The target is ERF1 domain 2 from Flavobacteriales.

Target sequence: MKSTGIWLDKSRALIVNIENNEETMKIIHSDIDNYNVTANRHIGGAKEIVKDVKYLEREKQQFKSYFKDIVQEINNTDALVIFGPAETYKKFAKELEENHKNISVKIKGKRKTDSMTDNQVIAWVRDFFESK

Starting minibinder sequence: SELRRLHERLSRVPGVQQYLEYHPRNGIANFHVATAGEPSAETLALIAELRALAERRGWSFRMEPDEEAVPPPGGTAERIRIRSEDPAELFNN

Predicted starting complex, target first:
Amino acid sequence: MKSTGIWLDKSRALIVNIENNEETMKIIHSDIDNYNVTANRHIGGAKEIVKDVKYLEREKQQFKSYFKDIVQEINNTDALVIFGPAETYKKFAKELEENHKNISVKIKGKRKTDSMTDNQVIAWVRDFFESK
Amino acid sequence: SELRRLHERLSRVPGVQQYLEYHPRNGIANFHVATAGEPSAETLALIAELRALAERRGWSFRMEPDEEAVPPPGGTAERIRIRSEDPAELFNN
């Protein structure tokens, strides 16, 4: 039995596999940049907020690529938990539920967590699956 | 950590597929690097920085074909294994 926990944010995914009492961790970086939305510029007393349509489409493609890379590493798991500090883990879970039902049926939990060290992530995943 | 920083820099190089895999109990970090065609000078420089880091820390450095990967057409897939006798040193220090 192979159990997988994924901690992720916009920048990286830490994929912890537990099989035969051995833990491994794979780290996948996204190419998603944390650019600020174009800064407001006051010209003639009017405030203008500009979101570049090209930036939004690029970000969408970056998320798609990022999630594709993660999916390739979790196809063969028997049980999955997804967690993270912000909204990205929810986006990933939704991607699985919509487009990867063979994996989404294996999800055992979705958890919002604080930022963690690598050791804390491994321990969290171990504890999650041991406390069934 | 310096390994994670180098990994992040490598992840920003265009045209490189890669990931980092830790085996914490064994003190092993594997960098998996695949490129189409010849690796760029930037990629080779980052690999050289990784080798230099391993030498400074007294870690072993071994680079060999990645038997678990299918390289891109006309390209290569390499596995860089870094090993420390103190597993915590790779992971937390």

All structures and binding outcomes here are computed, and none has been measured in an experiment.

## Variant 1: S11T

S11T, in the binder's first helix, is predicted to impair binding. Serine rests against target H29, whereas the threonine variant cannot be placed reliably on the target. A β-branched side chain may fit this helical site less well, and S11 stays.

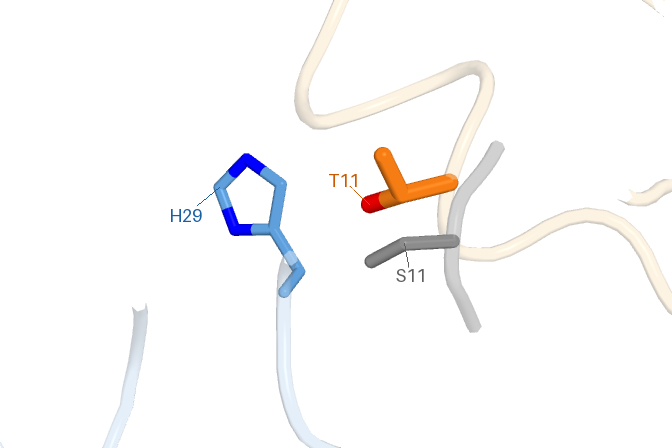
S11T beside target H29, with the old side chain in gray, the new one in orange and the target in blue. In every panel, a dashed line is a polar contact in that particular model; the text follows the consensus of the predictions, so the two can differ.

## Variant 2: Y19I

Y19I, in the binder's first strand, is predicted to boost binding greatly. Tyrosine lies against target K26, while isoleucine reaches I28 and E73 as well. A compact hydrophobic residue that favors strands probably nestles better among these side chains than a large ring does. This variant becomes the template, the design on which further substitutions are made.

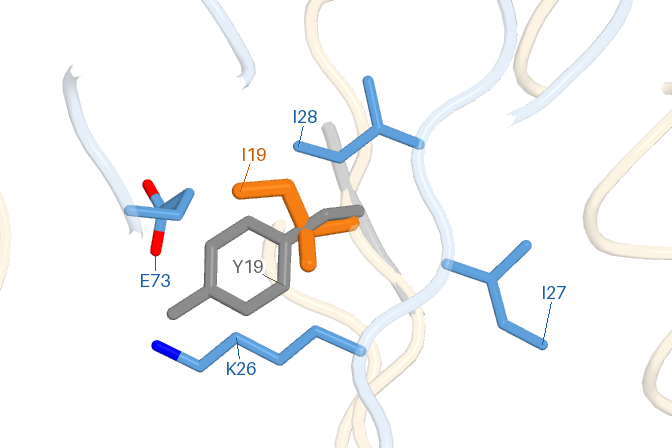
Y19I with target K26, I27, I28 and E73.

## Variant 3: Y22E

With Y22E, further along that strand, predicted binding is sharply reduced. Tyrosine makes a backbone hydrogen bond with target M25 and leans on M25 and I27, but glutamate yields no dependable binding mode. Placing a charge against these nonpolar side chains is likely costly, and the template keeps Y22.

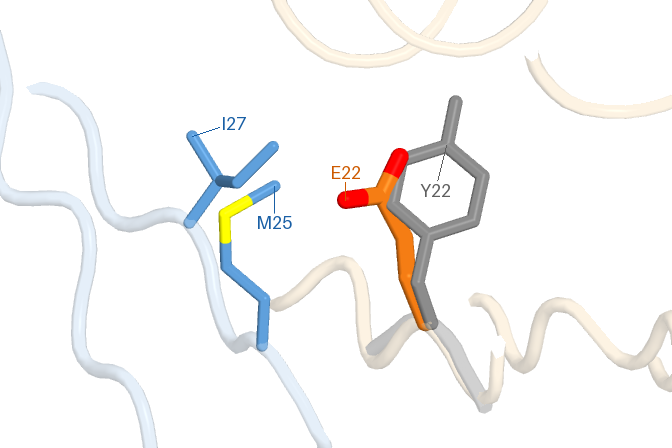
Y22E overlaid on the template's pose, with target M25 and I27.

## Variant 4: H23G

H23G, at the end of the first strand, scores far below the template. Histidine sits against target T24; with glycine, the binder docks differently and this position only grazes target H29. Lost packing and a looser backbone could both contribute, so H23 is retained.

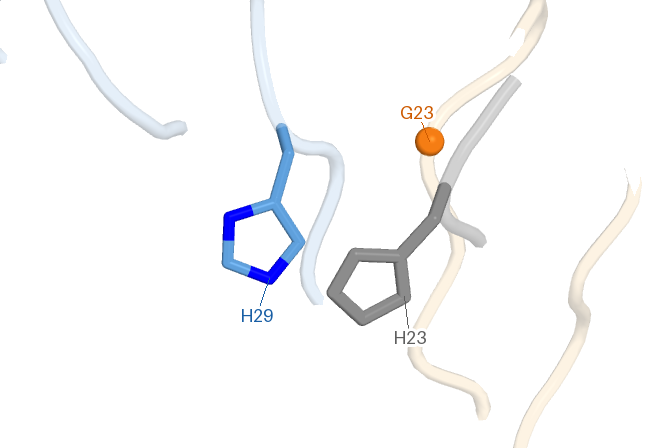
H23G near target H29, with the old binder superimposed on the new pose.

## Variant 5: Y22L

The strand substitution Y22L is predicted to improve binding. Leucine preserves the backbone hydrogen bond to target M25 but gives up tyrosine's packing against M25 and I27, so the contacts do not explain the gain. Taken with Y22E, the result suggests that the site suits a hydrophobic residue and needs no aromatic ring. The template now carries Y19I and Y22L.

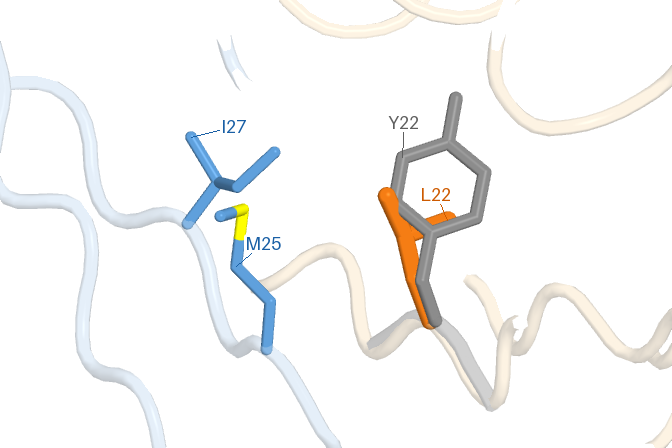
Y22L with target M25 and I27.

## Variant 6: L20P

L20P, within the same strand, is computed to be highly unfavorable. Leucine both pairs its backbone with target I27 and packs against it, while the proline variant has no trustworthy placement. Proline lacks an amide hydrogen and distorts strands, which would be expected to disrupt this pairing. L20 stays.

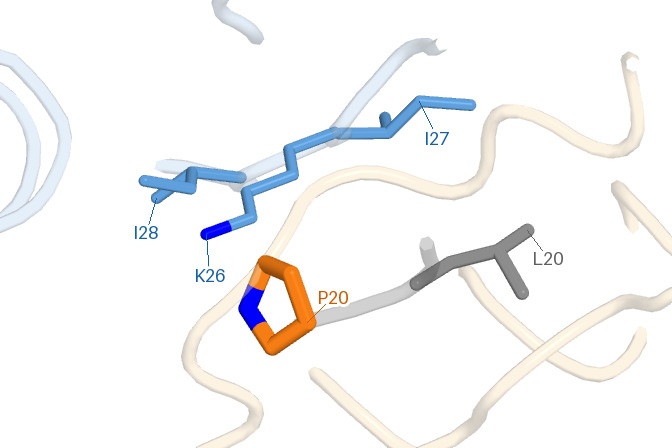
L20P overlaid on the template's pose, with target K26, I27 and I28.

## Variant 7: L20G

L20G is predicted to diminish binding severely. Leucine's hold on target I27 gives way to an uncertain docking. Glycine can still form backbone hydrogen bonds, so the likelier problems are its flexibility and missing side chain. The template is unchanged.

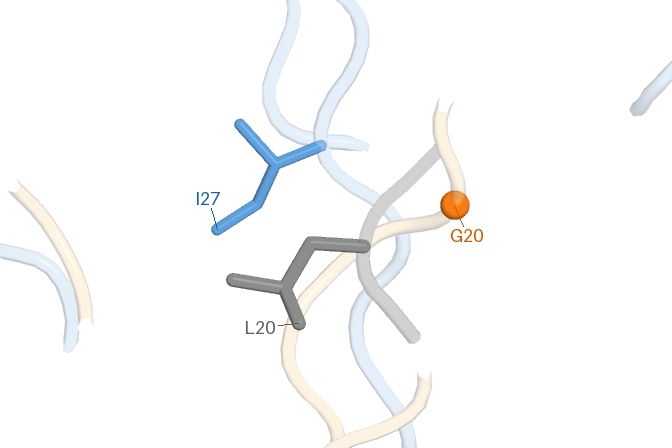
L20G overlaid on the template's pose, with target I27.

## Variant 8: L20K

Predicted binding is greatly reduced by L20K, which is not kept. The binder adopts another pose, where lysine merely brushes target N40 and H42 and no longer pairs with I27. Its charged tip is presumably a poor replacement for leucine beside a hydrophobic partner.

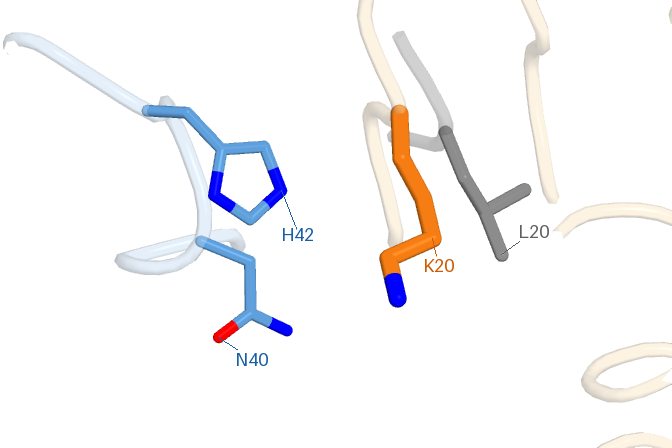
L20K near target N40 and H42, with the old binder superimposed on the new pose.

## Variant 9: L20Q

L20Q scores far below the template and is set aside. The backbone hydrogen bond with target I27 survives, but the packing against that residue disappears and the binder shifts. This suggests that strand pairing alone is insufficient, and that leucine's nonpolar side chain matters too.

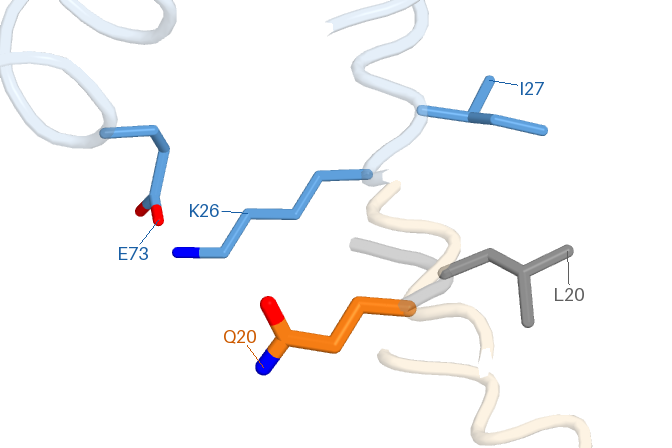
L20Q with target K26, I27 and E73.

## Variant 10: L20R

L20R is predicted to impair binding heavily. No well-defined arrangement replaces leucine's contacts with target I27. Like lysine and glutamine, arginine has a polar end that probably cannot stand in for a branched hydrocarbon, and the template retains L20.

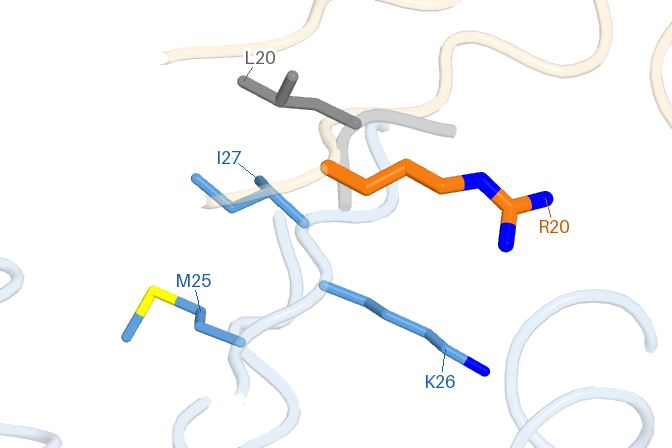
L20R with target M25, K26 and I27.

## Variant 11: P24H

P24H, in the loop after the strand, is computed to be unfavorable. Proline only skims target E23, T24 and I122, while histidine settles against I122 in a shifted pose. Proline's value may lie in restraining the loop, a role that extra packing would not replace. P24 stays.

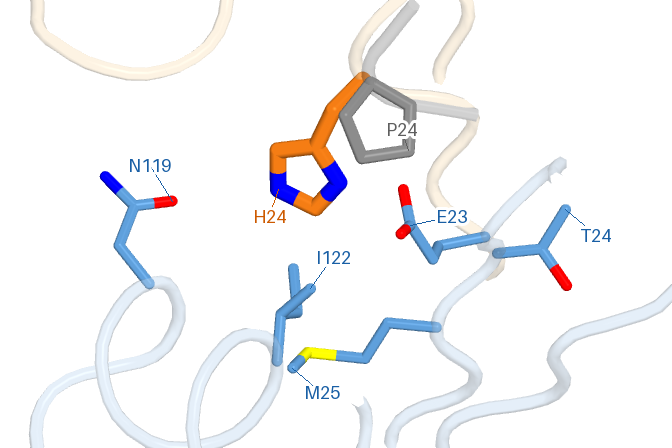
P24H with target E23, T24, M25, N119 and I122.

## Variant 12: H7N

With H7N, in the first helix, predicted binding is much reduced. Histidine lies against target I27 and H29, whereas asparagine hydrogen-bonds to the backbone of target K47 in a different docking. The smaller amide may lack the ring surface that helps seat the helix, so H7 remains.

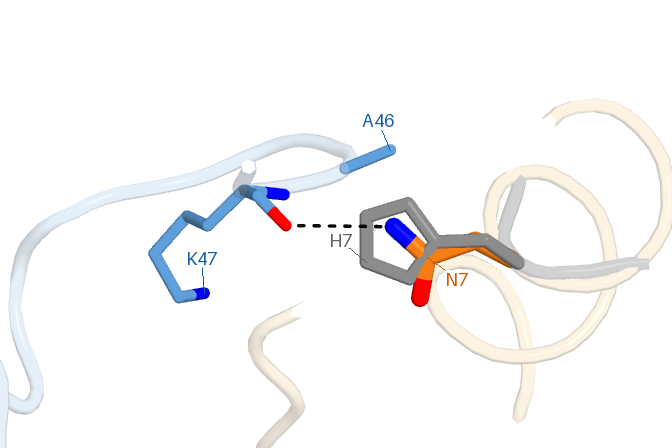
H7N near target A46 and K47, with the old binder superimposed on the new pose.

## Variant 13: P24S

The loop substitution P24S is predicted to diminish binding sharply. In place of proline's light contacts, serine hydrogen-bonds to the backbone of target E23 through both its main chain and its side chain. These added bonds do not explain the loss; as with histidine, reduced loop rigidity is a plausible cause. The template keeps proline.

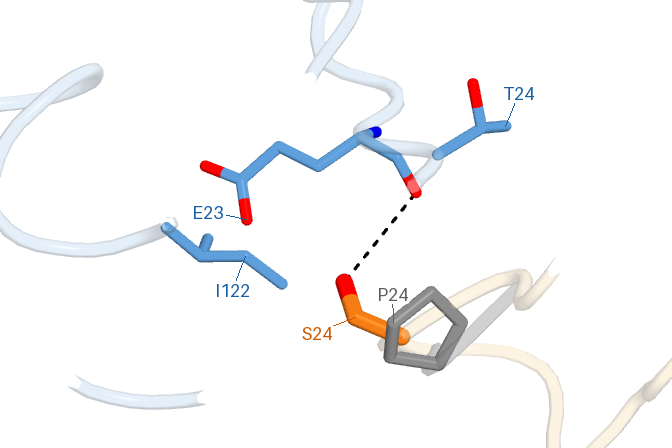
P24S with target E23, T24 and I122.

## Variant 14: H23V

H23V is computed to be strongly unfavorable and is dropped. Histidine contacts target T24, but the valine variant finds no reliable position. Since both flexible glycine and strand-favoring valine fare badly, histidine's shape or polarity seems to matter beyond strand propensity.

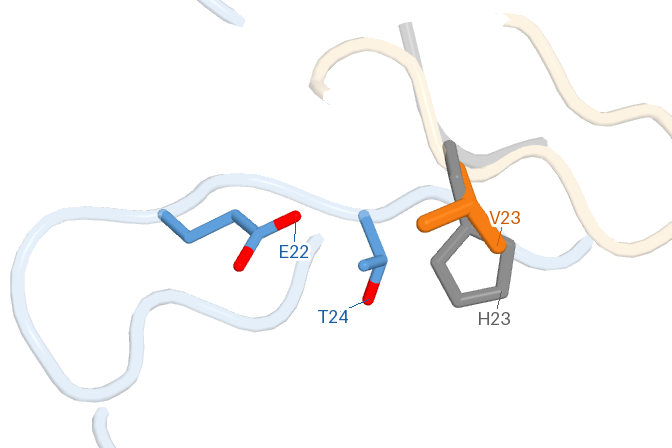
H23V overlaid on the template's pose, with target E22 and T24.

## Variant 15: R25L

R25L, in the loop, scores far below the template. Arginine forms a salt bridge with target E23 and a hydrogen bond to the backbone of target N21. A leucine side chain can supply neither, which may be why the docking becomes uncertain. R25 is kept.

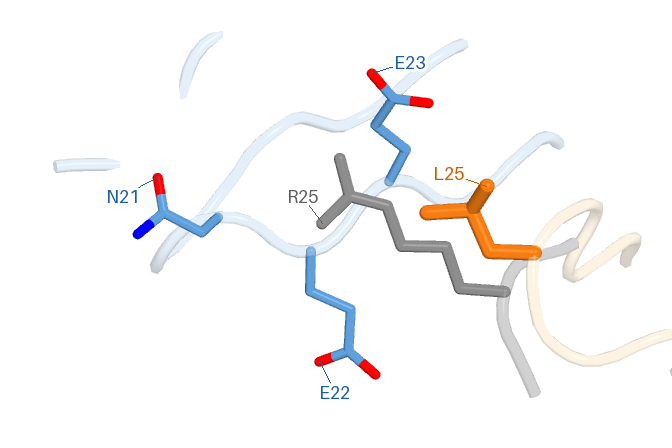
R25L with target N21, E22 and E23.

## Variant 16: N26R

N26R, in the same loop, is predicted to improve binding. Asparagine hydrogen-bonds to target E22, while arginine makes no lasting contact with the target and the binder takes a new pose. The local contacts do not account for the gain, which may come from rearrangement elsewhere in the interface. N26R joins the template.

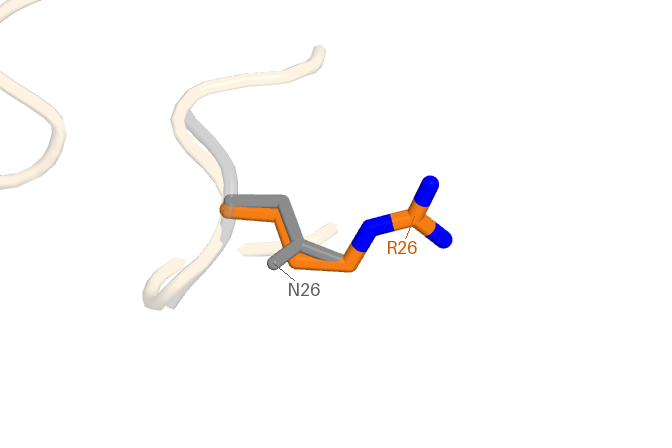
N26R with the old binder superimposed on the new pose and no target residue near enough to draw.

## The final design and the target's preferences

The best design combines Y19I, Y22L and N26R, and its predicted binding is greatly improved over the start.

Final sequence: SELRRLHERLSRVPGVQQILELHPRRGIANFHVATAGEPSAETLALIAELRALAERRGWSFRMEPDEEAVPPPGGTAERIRIRSEDPAELFNN

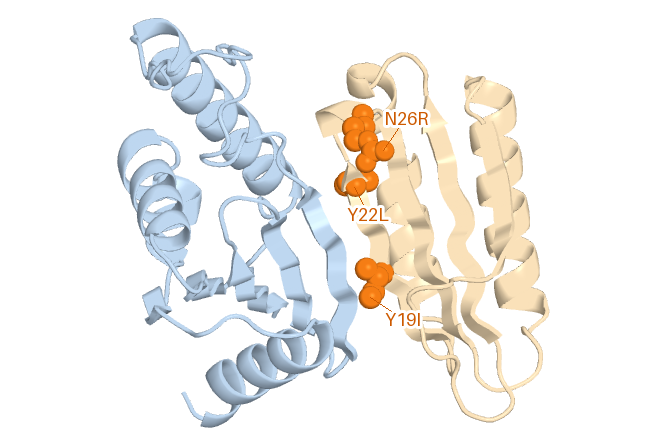
The final complex, with the target in pale blue, the binder in pale orange and the side chains that differ from the start as orange spheres.

The final interface is modelled with confidence, but its pairings differ from the starting ones. Binder L20 now makes backbone hydrogen bonds with target M25 and I27, and binder L22 with target I27 and H29. Most substitutions were judged before this rearrangement, so their explanations may not transfer exactly.

Above all, the predictions favor a binder strand that pairs with the target's M25 to H29 segment and carries aliphatic side chains. That means isoleucine at binder position 19, now against target M25 and I27, and leucine at 20 and 22, the latter against target I28. Binder E21 adds a hydrogen bond to target H29, and histidine is preferred at 23, where it also meets H29.

In the binder's loop, the predictions favor proline at 24, against target I28 and D69, and arginine at 25, which forms a salt bridge with D69. Arginine is also preferred to asparagine at 26, despite having no steady partner. In the first helix, H7 and S11 are worth keeping and rest on target K26 and T24, respectively. Binder R4 forms a salt bridge with target E73, and binder F91 and N92 engage target Q72, though these positions, like E21, are untested.

The predictions argue against proline, glycine or polar side chains at binder position 20, a negative charge at 22, glycine or valine at 23, and removing the proline at 24 or the positive charge at 25.